User: The target is an agglutinin C-terminal domain-containing protein.

Target sequence: MISQFELRYRLSKKITSQYTNPLKKILYVLLFNFRSWFFDIFYKSFNEGTFNQLVQRYRDFIENYDLHYEFEYFDCDDFALLFKALSSAWLNNNGVGLAIGLVYKDGKLLGGHAWNLVLIGDKIYNFEPQIYELFDGDTTSDGFKYELQAVIW

Starting minibinder: SREELFERAKKELIAKLEELIRRVNNGEDVREFAEEVKEAANAYFIYKPDRDLIRLWSVLVVIAEDGVPSEEIREILRKLAEAALARVKQ

In silico complex, binder last:
Amino acid sequence: MISQFELRYRLSKKITSQYTNPLKKILYVLLFNFRSWFFDIFYKSFNEGTFNQLVQRYRDFIENYDLHYEFEYFDCDDFALLFKALSSAWLNNNGVGLAIGLVYKDGKLLGGHAWNLVLIGDKIYNFEPQIYELFDGDTTSDGFKYELQAVIW
Amino acid sequence: SREELFERAKKELIAKLEELIRRVNNGEDVREFAEEVKEAANAYFIYKPDRDLIRLWSVLVVIAEDGVPSEEIREILRKLAEAALARVKQ
Repeated sequence: MISQFELRYRLSKKITSQYTNPLKKILYVLLFNFRSWFFDIFYKSFNEGTFNQLVQRYRDFIENYDLHYEFEYFDCDDFALLFKALSSAWLNNNGVGLAIGLVYKDGKLLGGHAWNLVLIGDKIYNFEPQIYELFDGDTTSDGFKYELQAVIW
Repeated sequence: SREELFERAKKELIAKLEELIRRVNNGEDVREFAEEVKEAANAYFIYKPDRDLIRLWSVLVVIAEDGVPSEEIREILRKLAEAALARVKQ
């Protein structure tokens, strides 16, 4: 369990790690805090086992209800919102955040994207809820690079 | 008592902010001192959240890593520190 300030500290480090220019770091960390919303004073963290159980239950839910990507009506933000909500509903765990930012492939900007951030142990991970992929750095196994810009946590 | 802990956190933060502003104005290196301000801000914020303190704190993350490499950044830091100090003293 960590405080909102510790969460903000870790996220600020993540934001600054995306850039090398100090003025750009300052601009983007200020924008991050302006755009982001933090609802809680304290945040729970998963252990790996509990997180894996959540992912499996979420995957079963997706498959049982035949939820699929539909442009405008069930897209990236809806998957990420659902995963966040199910963590709260099923586990009473607020350690899943909604992440908002940009996605790149081969150095080209593809557009805006929504995914999840997850507190596991003492680290924050990325989770792509459409393909059930947890990743540590900024790049998925299939080469998509994620640039974080805001959270709702 | 809770009131005594808050007043101590407030007094400590005011002292750190005043010293931060003095170091900034004098062109002193503030990288290590930024961490002291961060810790004092964290202790205060638990009792009284404040958006100006959040803004300063976010920038202090960068200052602790990169220092103050330009006058643009110095002015941003000065303004944020002065705003936070004014809010905490209210």

All structures and binding outcomes here come from computation, not measurement.

The first mutant is W57R. The binder's W57 rests against the target's F5 and Y9. What happens?

Expert: This substitution is predicted to weaken binding. R57 still touches both rings, and the binder's V62 and E65 pick up contacts with the target's P22 and T16. Arginine probably covers this aromatic patch less well than the broad tryptophan ring.

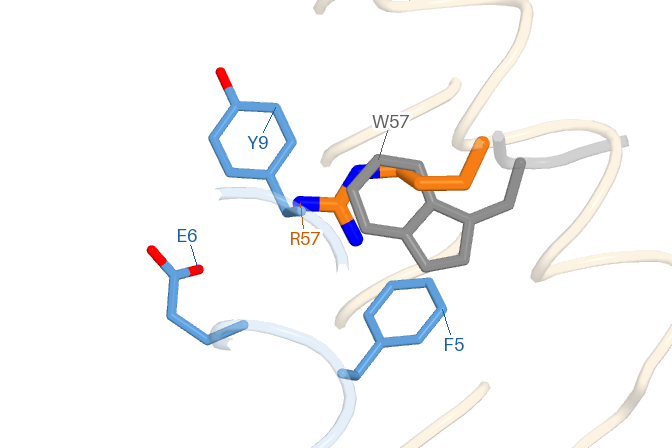
W57R beside the target's F5, E6 and Y9, with the old side chain gray, the new one orange and target residues blue. These views use one predicted model apiece and draw its polar contacts as dashes; only those that persist from model to model count as bonds in the text.

User: Back on the starting design, what about E65A+D66N? E65 forms salt bridges with the target's K13 and K25, while D66 pairs with K25 and touches P22.

Expert: Binding is predicted to weaken sharply, and no reliable bound arrangement emerges. Removing two negative charges beside these lysines may be responsible, but the effects of the two substitutions cannot be separated.

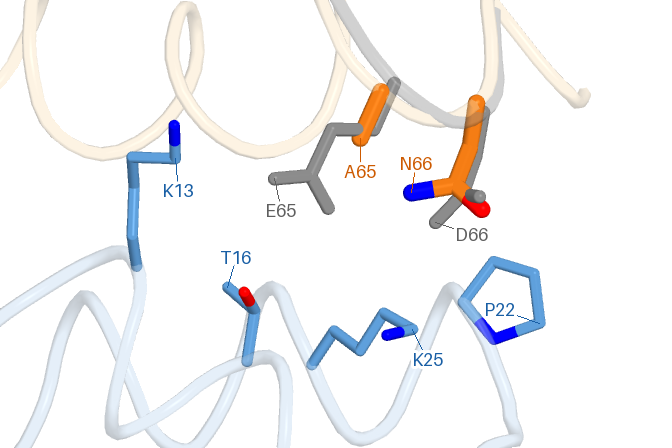
E65A+D66N with the target's K13, T16, P22 and K25.

User: And D66E+E72Q? D66 meets the target's P22 and K25, and E72, on the binder's fourth helix, lies against L23.

Expert: Predicted binding is essentially unchanged, so the start remains the reference. E66 touches P22 and K25 without a salt bridge, and Q72 only grazes L23. The binder also loses the K38 contact with Y9 and the E65 bridge to K25. Keeping an acid at 66 may be enough.

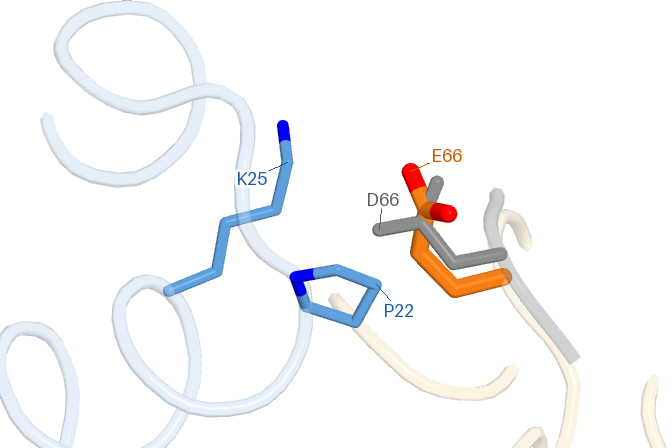
D66E with the target's P22 and K25.

User: Next is V62L+E65D, both on the third helix. V62 sits against the target's K25 and I26, and E65 bridges to K13 and K25.

Expert: This mutant is expected to be a much weaker binder, with no dependable placement on the target. Leucine might crowd a snug site, or aspartate might be too short, despite keeping the charge.

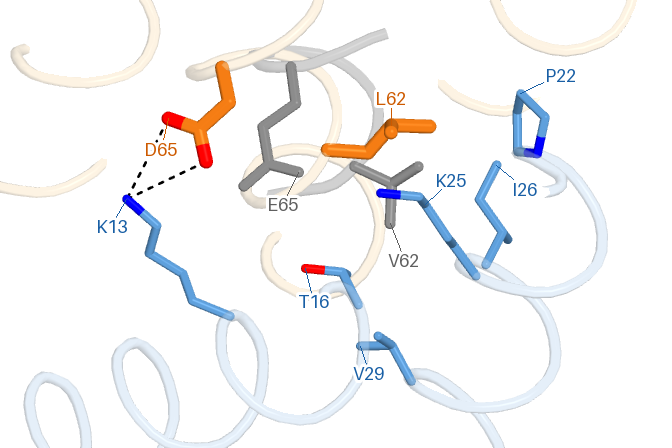
V62L+E65D with the target's K13, T16, P22, K25, I26 and V29.

User: How does S58E+P69I fare? S58 touches the target's V29 and hydrogen-bonds to N33, and P69, in a binder loop, contacts P22.

Expert: The pair is predicted to destabilize the complex greatly, leaving its geometry uncertain. Glutamate may be too large and charged for the serine's site, and losing proline may alter the loop. Either could account for it.

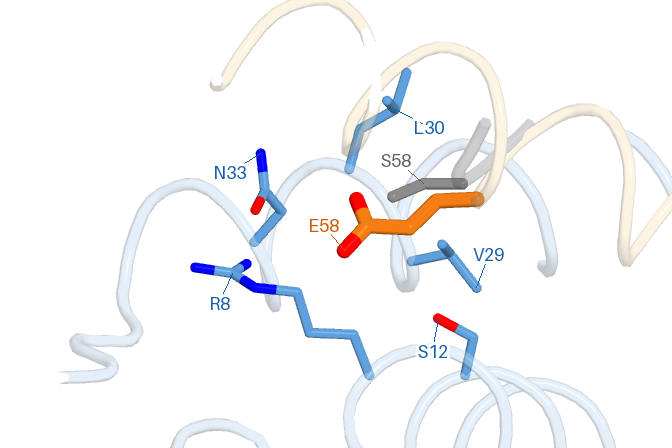
S58E with the target's R8, S12, V29, L30 and N33.

User: What does D66S do alone, replacing the aspartate that meets the target's P22 and K25?

Expert: It is predicted to weaken binding severely, and the binder finds no convincing position. This isolates position 66 and suggests that a negative charge near K25 matters, since glutamate is tolerated there.

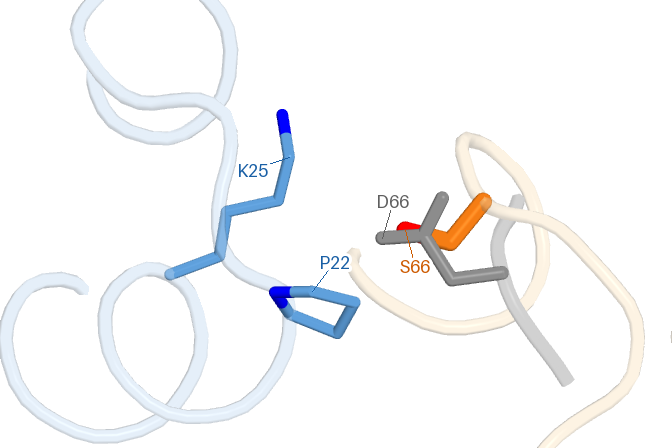
D66S with the target's P22 and K25.

User: And P69F, at the loop proline that touches the target's P22?

Expert: A much weaker binder is expected. F69 makes no lasting contact with the target, the binder's D66 and I73 both lose P22, and E65 loses its bridge to K25. The compact, rigid proline probably helps seat this whole region.

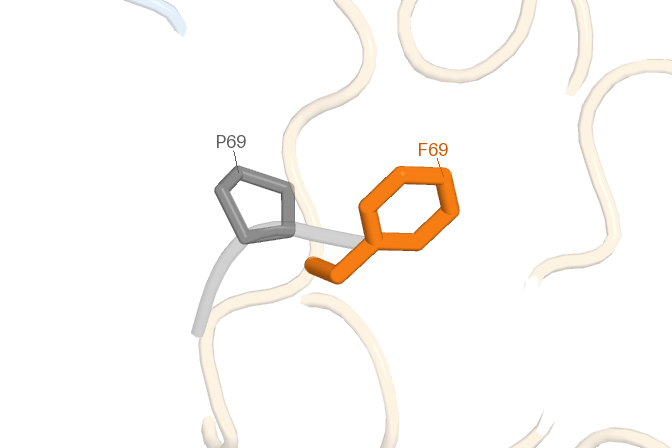
P69F, with the old binder laid onto the new pose and no target residue near enough to draw.

User: What about I54M? This third-helix isoleucine contacts the target's R8 and N33.

Expert: It is predicted to strengthen binding, and this mutant becomes the reference. M54 keeps R8 but not N33, while the binder's R55 now touches L30 and D66 lies closer against K25. The flexible, unbranched methionine may let the helix settle better.

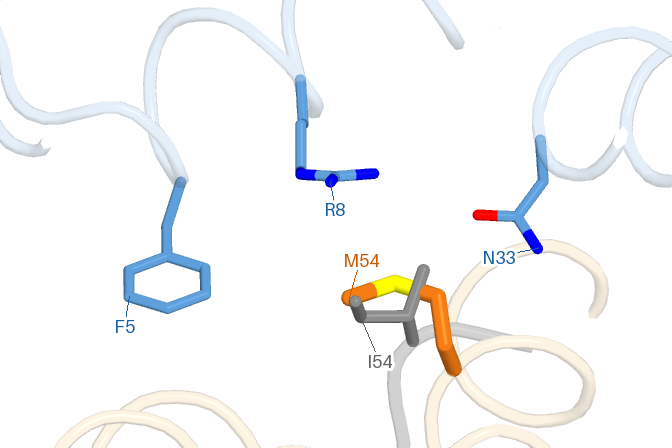
I54M with the target's F5, R8 and N33.

User: With M54 in place, W57 lies against the target's R8 and Y9. What does W57Y do?

Expert: Weaker binding is predicted. Y57 touches F5 and Y9 instead, and the binder's D66 loses some contact with K25. Both arginine and tyrosine fall short here, which suggests that tryptophan's large double ring is what fits.

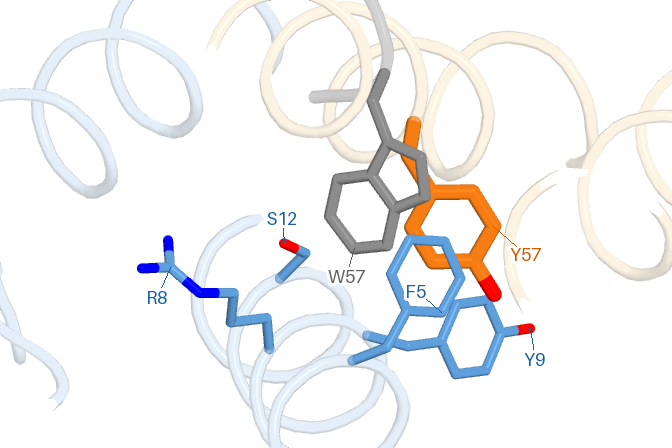
W57Y with the target's F5, R8, Y9 and S12.

User: Consider S58V+D66L. In the reference, S58 touches the target's V29, and D66 contacts P22 and forms a salt bridge with K25.

Expert: The complex is predicted to be far less stable, with no trustworthy structure. Losing the acid at 66 could explain that by itself, so little is learned about valine at 58.

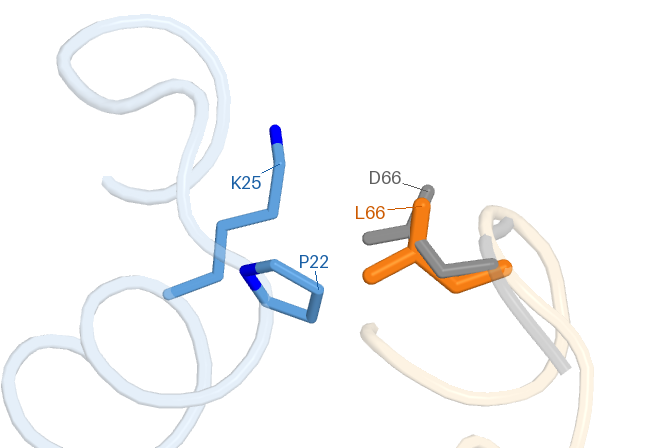
D66L with the target's P22 and K25.

User: On the second helix, K38 only brushes the target's Y9, and N42 rests on F5. What about K38H+N42D?

Expert: This is expected to be a far weaker binder. H38 touches F5 and Y9 and hydrogen-bonds to E6, D42 keeps F5 and bonds to S3, and E65 bonds to T16. However, the binder's R55 and S58 lose L30 and V29. The new polar contacts may come at the cost of that hydrophobic packing.

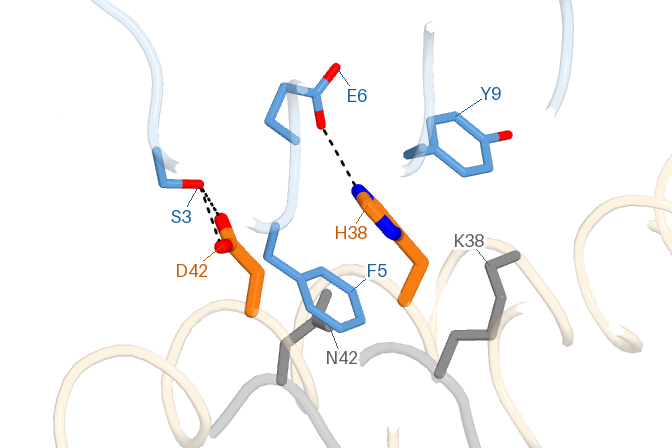
K38H+N42D with the target's S3, F5, E6 and Y9.

User: And D66L+I73F? D66 pairs with the target's K25, and I73, on the fourth helix, nestles among P22, L23 and I26.

Expert: Binding is predicted to weaken greatly, and no clear docking arrangement appears. Phenylalanine may be too bulky, but the missing acid at 66 prevents a separate verdict on it.

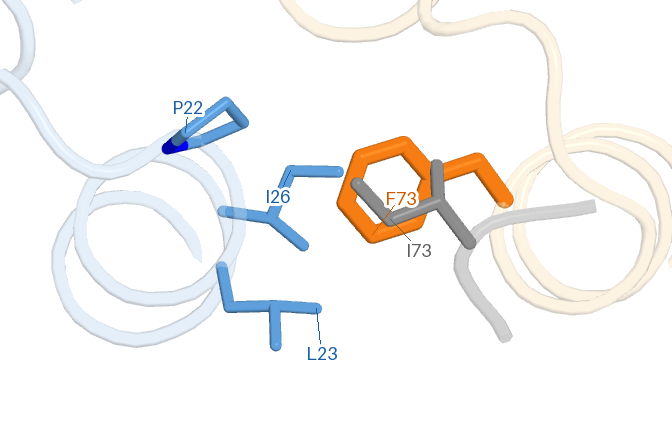
I73F with the target's P22, L23 and I26.

User: What happens with V62I+D66A? V62 touches the target's K25 and I26, and D66 contacts P22 and K25.

Expert: These substitutions are predicted to destabilize the complex heavily, leaving the binder's placement unresolved. Isoleucine adds only one carbon, so the lost charge is the likelier cause, though crowding at 62 remains possible.

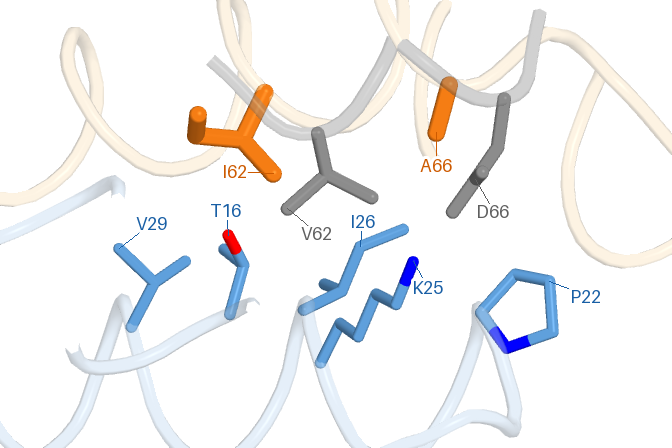
V62I+D66A, laid onto the earlier design's pose, with the target's T16, P22, K25, I26 and V29.

User: How about M54S+I73K? M54 contacts the target's R8, and I73 touches P22, L23 and I26.

Expert: The prediction is for much weaker binding, and the binder shifts. S54 hydrogen-bonds to R8, but K73 has no stable partner on the target. The binder's second helix gains contacts with S3, Q4 and E6, while R55 loses L30 and W57 loses R8 and Y9. A charge probably suits the hydrophobic site at 73 poorly, and shrinking 54 may contribute.

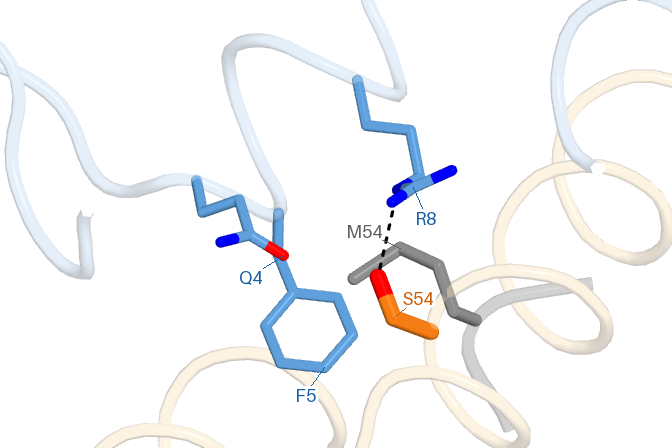
M54S with the target's Q4, F5 and R8, the old binder laid onto the new pose.

User: Then R51Q+D66S? R51, on the third helix, has no consistent target contact, while D66 meets P22 and K25.

Expert: A far weaker binder is expected, again in a shifted position. Q51 touches the target's W37 and hydrogen-bonds to R8 and the F38 backbone, but S66 is out of contact, and the binder's R55 and W57 lose L30, R8 and Y9. The glutamine's new bonds apparently cannot make up for the missing acid.

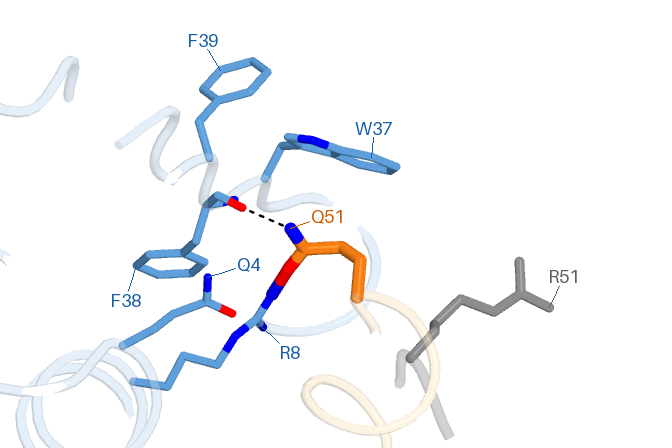
R51Q with the target's Q4, R8, W37, F38 and F39, the old binder laid onto the new pose.

User: What about K38R+E65M? K38 grazes the target's Y9, and E65 forms a salt bridge with K13 in the reference.

Expert: The pair is predicted to strengthen binding greatly and becomes the new reference. R38 rests on Y9, and M65 lies against K13 and T16. The binder's E35 also touches and hydrogen-bonds to Y9, and R51 reaches F34, although M54 loses R8 and D66 loses P22.

Arginine's flat end may suit the tyrosine ring, and methionine can cover the carbon portion of the lysine. Neither earns the credit alone, but an acid at 65 is evidently dispensable here.

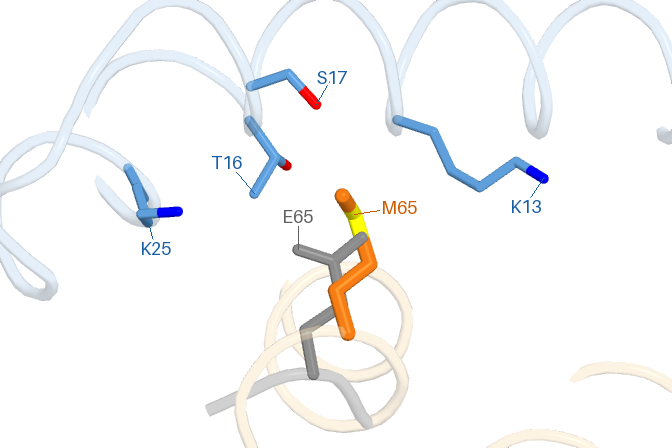
E65M with the target's K13, T16, S17 and K25.

User: In this reference, R55 touches the target's L30 and F34. What does R55K do?

Expert: Predicted binding stays about level, so R55 is retained. K55 touches the same two residues, probably because both side chains offer a long carbon stem.

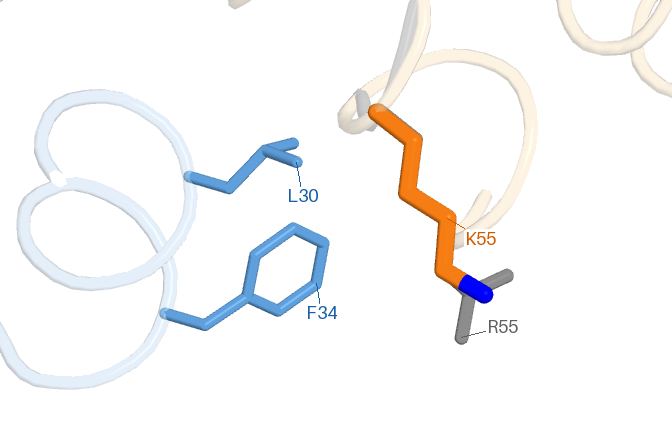
R55K with the target's L30 and F34.

User: Which design is best overall, and what does this target want from a binder?

Expert: The best carries K38R+I54M+E65M and is expected to be a much stronger binder than the start, with a confidently modelled interface.

Final sequence: SREELFERAKKELIAKLEELIRRVNNGEDVREFAEEVREAANAYFIYKPDRDLMRLWSVLVVIAMDGVPSEEIREILRKLAEAALARVKQ

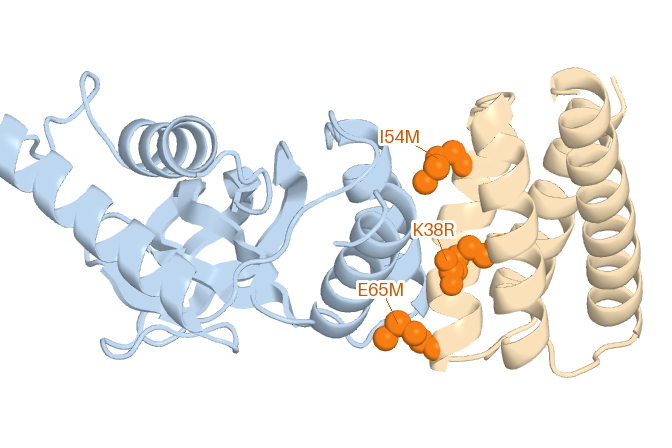
The whole final complex, with the target pale blue, the binder pale orange and side chains that differ from the start as orange spheres.

The predictions favor broad packing across the target's helices, with an acid at binder position 66 facing the target's K25. Every mutant with a neutral residue there is predicted to bind far more weakly. They also favor tryptophan at 57 against R8 and Y9, methionine at 54, which ends up beside N33 and F34, and the combination of arginine at 38 on Y9 with methionine at 65 on K13 and T16. Either arginine or lysine serves at 55, over L30 and F34.

Proline at 69 is favored against the target's P22. The small S58 near V29 and N33, and the aliphatic V62 and I73 around I26, look worth keeping, though their replacements appear only in pairs. The predictions argue against neutralizing 66, replacing the tryptophan, putting a bulky ring at 69, or trading hydrophobic packing for extra hydrogen bonds at the edge of the site.